# Side-chain requirements for a minibinder against the VlmS carrier domain

The target is the carrier domain of the nonribosomal peptide synthetase VlmS from Lecanicillium sp. Its site is largely helical, with some loop residues, and mixes nonpolar side chains with polar and acidic ones.

Target sequence: APISATEAVFCELWSQCIQQLDKPVSRTDNFFDLGGDSVTAMQLVQQLAKRGMRLATIDIFNNPVLHAMAACVSDVS

Starting design, a 69-residue minibinder: SNMTPAELDREIARIQRILMRMVDEFEREYLRAGGEGSAVRLARVRAKHPPDVDGLLRRILRLKAERAQ

In silico complex, binder last:
């Protein structure tokens, strides 16, 4: 199904940060249900920053579902 | 839970402040370790902090769900 460009970046980065995934990440997945934790959340924030996207780490904790988390992001470029 | 809405709001705020402090400390250690390229230092930071952070995360998520009802 079509997802936003921001959500597509999130699907890619979640797959890079979370080990042992055996299927593509979807927009309704929960970061912590897939095996994410506080360390991988920090890695995600840093990877987004490299792409010019700002996400506060606490927003990951408050919005663990992918589409909601992606909605919290802002541009820093 | 037997907490009133006001008690839930206070506890959520308390846990959020603790989480933000722990996240800030961990983020500083992550950057001092060279970020993503220093797995050994990240393992040390994780060993020092992880049980309290993940436990607090689960609790705040539960309390927020209760508050929304």
């Amino acid at each position: 199904a079509p997802i936003s460009a921001t959500e597509a970046v999130f699907c890619e980065l979640w797959s890079q940060c979370i080990q042992q995934l055996d299927k593509p990440v979807s927009r309704t997945d929960n970061f912590f249900d897939l095996g994410g934790d506080s360390v991988t959340a920090m890695q995600l924030v840093q990877q987004l920053a490299k792409r010019g996207m700002r996400l506060a780490t606490i927003d990951i904790f408050n919005n663990p579902v992918l589409h909601a988390m992606a909605a919290c992001v802002s541009d820093v470029s | 839970s037997n907490m009133t809405p006001a008690e839930l709001d206070r506890e959520i705020a308390r846990i959020q402040r603790i989480l933000m402090r722990m996240v800030d400390e961990f983020e500083r250690e992550y950057l001092r370790a060279g970020g993503e390229g220093s797995a050994v230092r990240l393992a040390r930071v994780r060993a020092k902090h992880p049980p309290d952070v993940d436990g607090l995360l689960r609790r705040i998520l539960r309390l927020k769900a209760e508050r929304a009802q």

All structures and binding effects described here are computed predictions rather than measurements. Each trial makes one replacement in the running best, which is initially the starting design.

## The binder's two helices

With Lys64Gln, the modelled complex seems more loosely bound. The replacement removes a positive charge from helix 2, but neither version is placed reliably on the target, so no contact explains the loss.

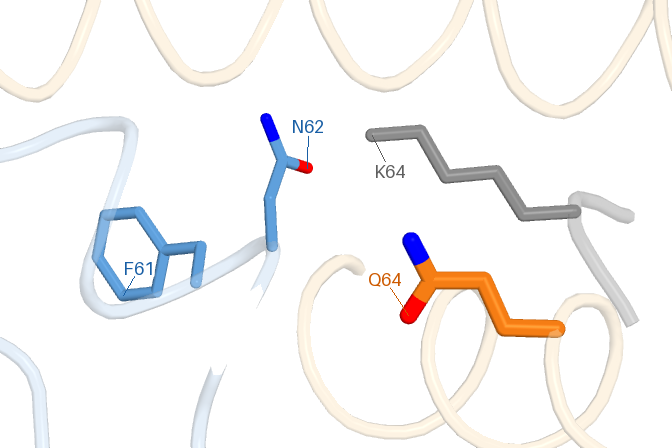
Lys64Gln near target Phe61 and Asn62, with the old side chain gray, the new one orange and target residues blue. Here and below, any dashes link polar atoms that lie close in one sampled model; the text goes by what most predictions agree on, which may be fewer bonds.

Next to the running best, the Val23Asp variant is predicted to bind about equally well, and it is not retained. A small nonpolar group on helix 1 becomes an acid. With both poses uncertain, the tie says little about what this position prefers.

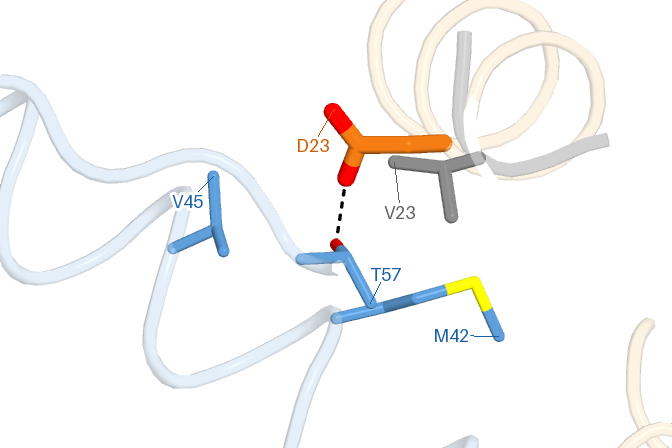
Val23Asp with target Met42, Val45 and Thr57, the old binder laid onto the new pose.

The next trial, Phe26Ile, leaves predicted binding essentially unchanged, and phenylalanine stays. The replacement trades a ring on helix 1 for a branched chain while remaining hydrophobic, although neither design has a dependable pose in which to judge the fit.

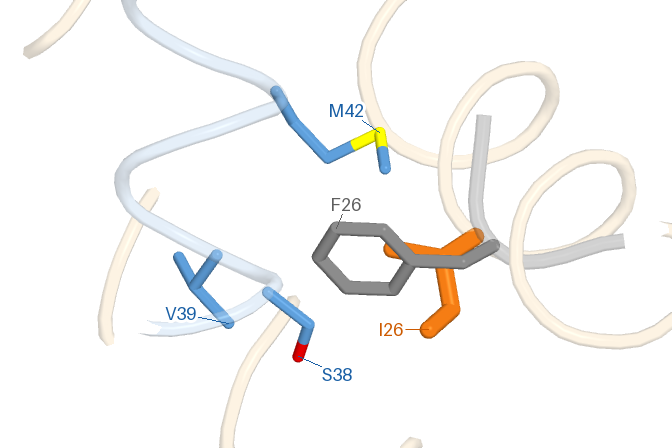
Phe26Ile beside target Ser38, Val39 and Met42.

For Glu27Leu, computed affinity declines from the running best. Leucine removes a charge and a hydrogen-bond acceptor from helix 1, but without a settled binding geometry the cause remains open.

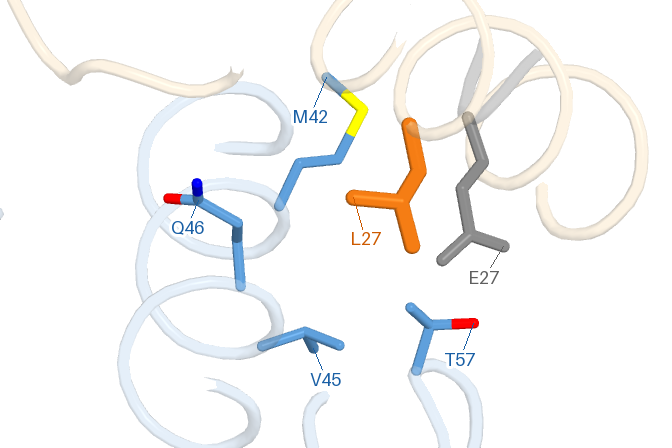
Glu27Leu with target Met42, Val45, Gln46 and Thr57.

With Leu19Gly, the predicted complex appears less tightly bound. Glycine offers no side chain for packing and tends to destabilize helices. Either effect could matter, though neither design yields trustworthy contacts.

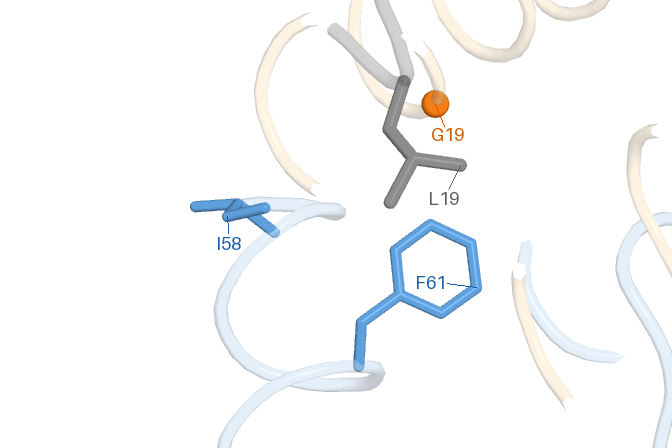
Leu19Gly near target Ile58 and Phe61.

Compared with the running best, the Leu57Asn variant is predicted to bind better. The binder now adopts a well-defined pose, with Asn57 on helix 2 resting against target Phe32 and Phe61. Leucine would seem the more natural partner for aromatic rings, so the compact, flat amide may simply fit this space better. Leu57Asn is carried forward.

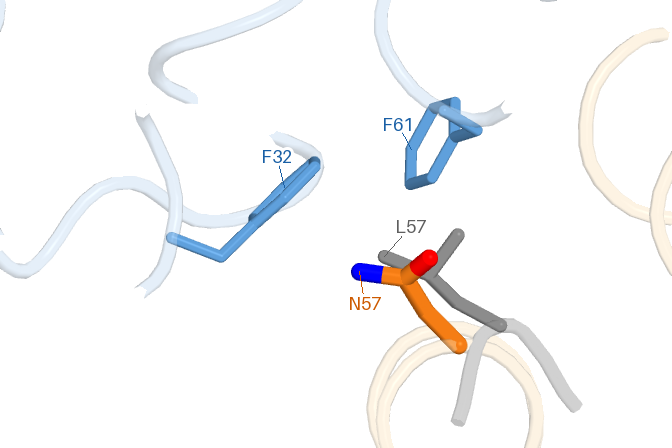
Leu57Asn beside target Phe32 and Phe61.

## Polar contacts at target Asn62 and Asp37

Turning to Lys64Asn, the replacement greatly harms predicted binding. In the running best, binder Lys64 donates a hydrogen bond to the backbone of target Asn62, whereas the variant has no reliable placement. Asparagine may be too short to reach, and the earlier loss with glutamine suggests that an amide does not substitute for lysine's long, charged side chain.

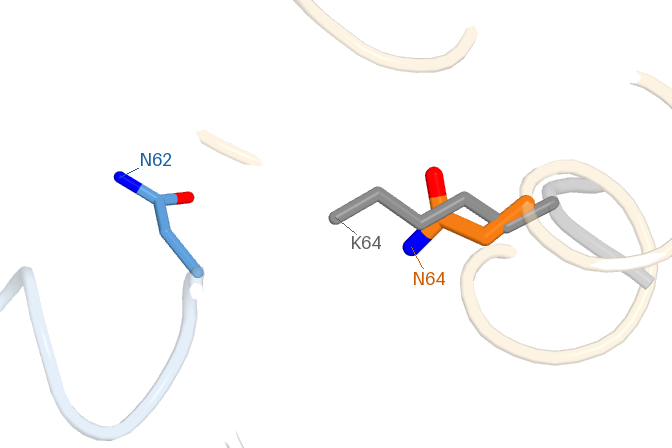
Lys64Asn near target Asn62, the variant laid onto the earlier design's pose.

For Gln16Tyr, expected affinity falls far below the running best. Gln16 on helix 1 also hydrogen-bonds to target Asn62, and with tyrosine the pose becomes uncertain. Tyrosine can form hydrogen bonds, but its rigid ring probably cannot put the hydroxyl where the flexible amide sits.

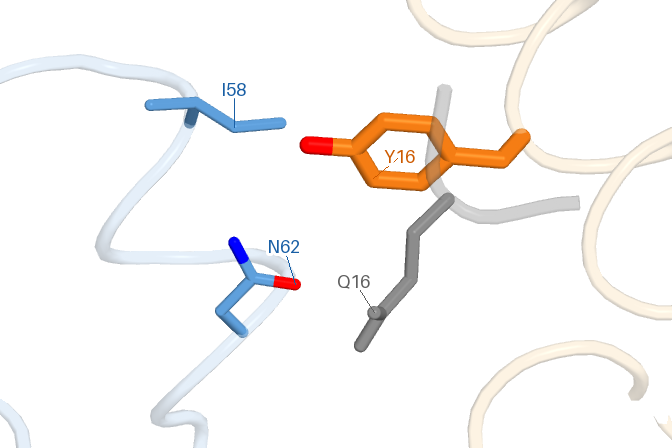
Gln16Tyr with target Ile58 and Asn62.

With Arg46Phe, the modelled complex seems much more loosely bound. Arg46 on helix 2 forms a salt bridge with target Asp37 and lies against target Val39, while the variant has no clear orientation. Phenylalanine could supply nonpolar contact but cannot pair with a carboxylate, so the lost charge or the ring's bulk may be responsible.

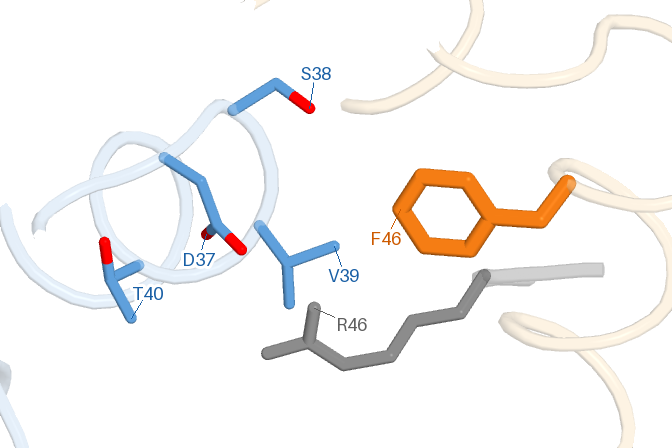
Arg46Phe with target Asp37, Ser38, Val39 and Thr40, the variant superposed on the earlier pose.

## The surface around target Met42

Next to the running best, the Tyr30Gly variant is predicted to bind far worse. Tyr30 on helix 1 covers target Met42 and Gln46, and its removal leaves the complex poorly defined. The ring plausibly provides a broad packing surface that glycine cannot replace.

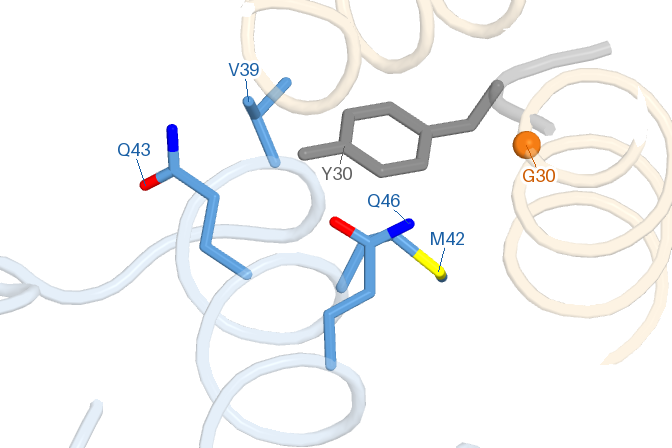
Tyr30Gly with target Val39, Met42, Gln43 and Gln46, the variant superposed on the earlier pose.

The trial of Glu27Gly shows severe damage to predicted binding. Binder Glu27 packs against target Met42 and hydrogen-bonds to target Thr57, whereas the glycine variant finds no consistent position. Since leucine also fares worse in the starting design, the polar tip probably matters alongside packing and helix stability.

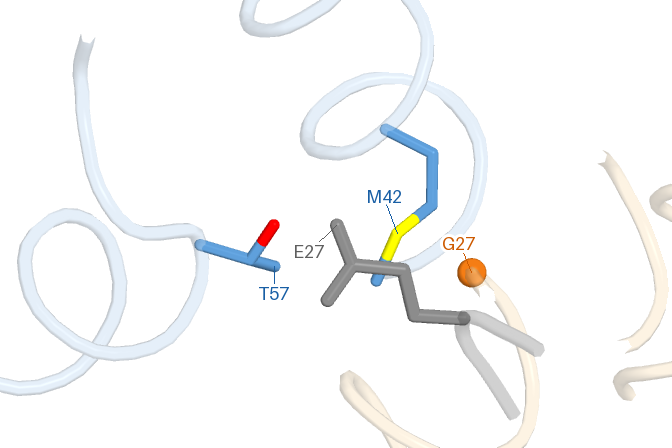
Glu27Gly near target Met42 and Thr57, the variant superposed on the earlier pose.

For Phe26His, computed affinity drops below the running best. Binder Phe26 contacts target Ser38, Val39 and Met42, and with histidine the placement is no longer secure. Histidine keeps a flat ring, but a smaller, more polar one that likely suits this mostly hydrophobic patch less well.

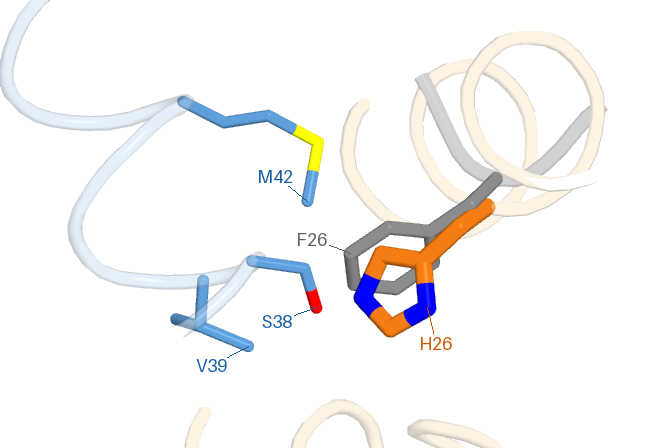
Phe26His beside target Ser38, Val39 and Met42.

With Tyr30Gln, the predicted complex looks far more loosely bound. The packing of binder Tyr30 against target Met42 and Gln46 gives way to an unresolved pose. Glutamine, unlike glycine, is comfortable in a helix, so the two results together point to the missing ring.

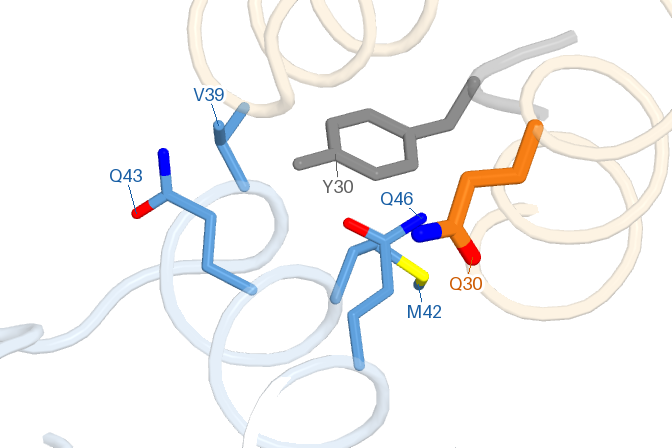
Tyr30Gln with target Val39, Met42, Gln43 and Gln46, the variant superposed on the earlier pose.

Relative to the running best, the Phe26Asn variant is expected to bind much worse. A small amide replaces the ring that covers target Ser38, Val39 and Met42, and no dependable pose remains. Given the milder loss with histidine and the tie with isoleucine in the starting design, binder position 26 appears to favor hydrophobic bulk.

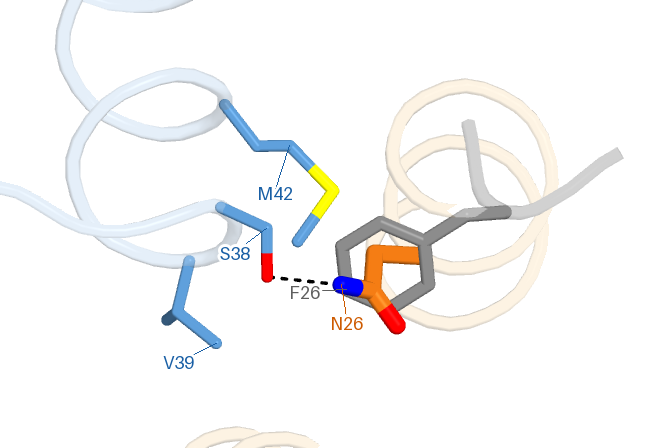
Phe26Asn beside target Ser38, Val39 and Met42.

## Across the site, from target Asn62 to Asp37

Returning to binder position 64, Lys64Tyr sharply weakens predicted binding. The amine that bonds to the backbone of target Asn62 is gone, and the binder's position becomes doubtful. A large aromatic group thus joins both amides as a poor substitute, suggesting a preference for lysine's combination of reach, flexibility and charge.

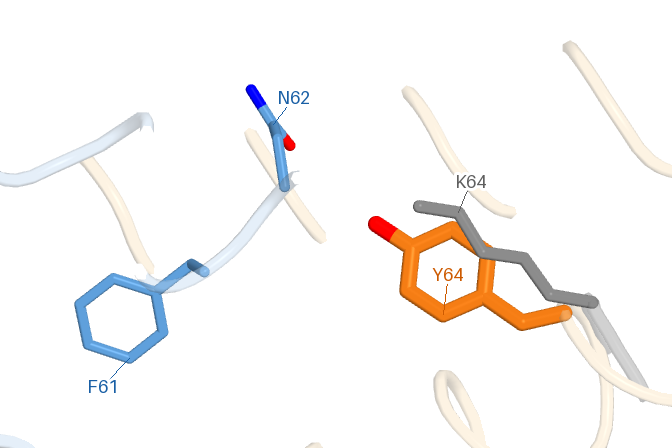
Lys64Tyr near target Phe61 and Asn62, the variant superposed on the earlier pose.

For Leu19Tyr, modelled affinity declines steeply from the running best. Binder Leu19 sits against target Phe61, while the variant cannot be placed with confidence. Because glycine is also unfavorable, this position seems to suit a medium-sized nonpolar group, and tyrosine may crowd it.

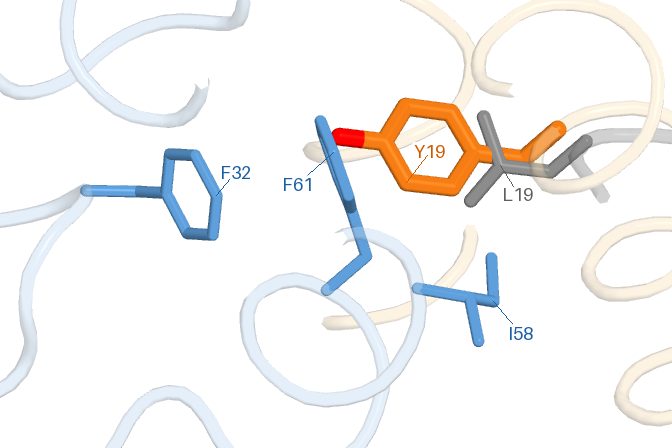
Leu19Tyr with target Phe32, Ile58 and Phe61, the variant superposed on the earlier pose.

With Pro50Lys, the modelled complex seems much more tightly bound. Pro50 on helix 2 makes no persistent target contact, whereas the new lysine lies against target Asp37 and Val39 and forms a salt bridge with Asp37. Its hydrocarbon stem and charged tip appear well matched to these neighbors, and removing proline may also ease the helix backbone.

The predicted gain comes despite losses elsewhere. Binder Arg46 gives up its own salt bridge with target Asp37, and binder Glu36 loses a hydrogen bond to target Gln47 and a salt bridge with the target's Lys50. Pro50Lys is carried forward.

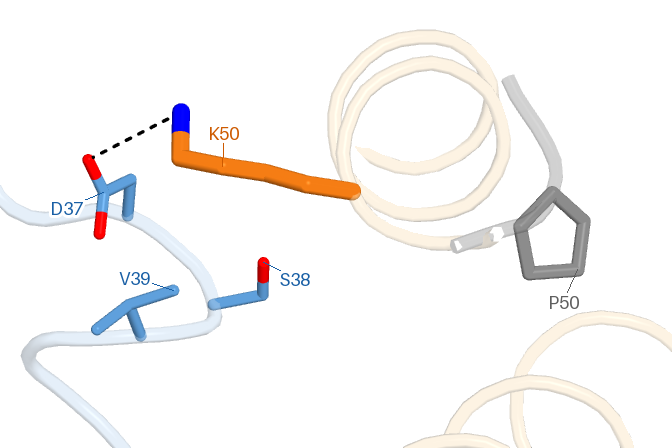
Pro50Lys with target Asp37, Ser38 and Val39, the old binder laid onto the new pose.

## The interface as a whole

The best design overall is Leu57Asn/Pro50Lys, which has a confidently modelled interface and is predicted to bind far better than the start.

Final sequence: SNMTPAELDREIARIQRILMRMVDEFEREYLRAGGEGSAVRLARVRAKHKPDVDGLNRRILRLKAERAQ

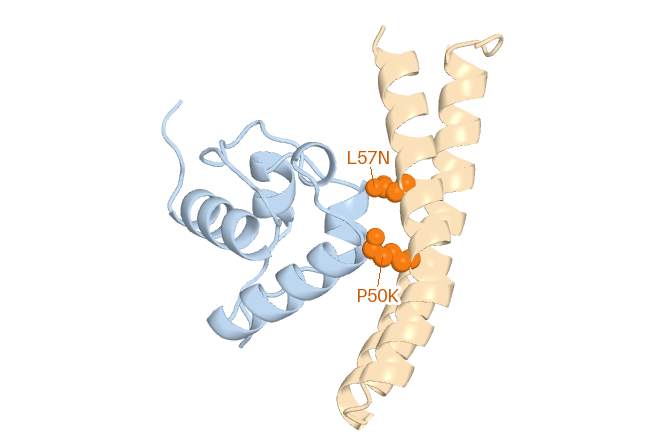
The final complex, with the target pale blue, the binder pale orange and side chains that differ from the start as orange spheres.

The predictions favor a binder that covers two nonpolar patches. At target Phe32, Ile58 and Phe61, the packing comes from binder Leu19, Met20, Val23, Val53, Asn57 and Leu61. These are mostly aliphatic, with a medium-sized side chain preferred at position 19, although asparagine outperforms leucine at 57. Met20, Val53 and Leu61 are untested, and Val23 is varied only where the pose is uncertain. Around target Met42, the preference is for hydrophobic bulk at binder position 26, an aromatic ring at 30, and a glutamate at 27 that reaches target Thr57.

Among polar contacts, the predictions favor lysine at binder position 50 to pair with target Asp37, with binder Arg46 retained against target Val39. Binder Asp54 hydrogen-bonds to target Ser38 but lies near the like charge of Asp37, a balance that no trial tests. Binder Gln16 and Lys64 also appear worth keeping, although their bonds to target Asn62 are not among the final model's established contacts. The choices predicted to weaken binding are glycine at the packing positions of helix 1, polar replacements for the rings at 26 and 30, amides at 64, proline at 50, and bulky aromatics at 16, 19, 46 and 64.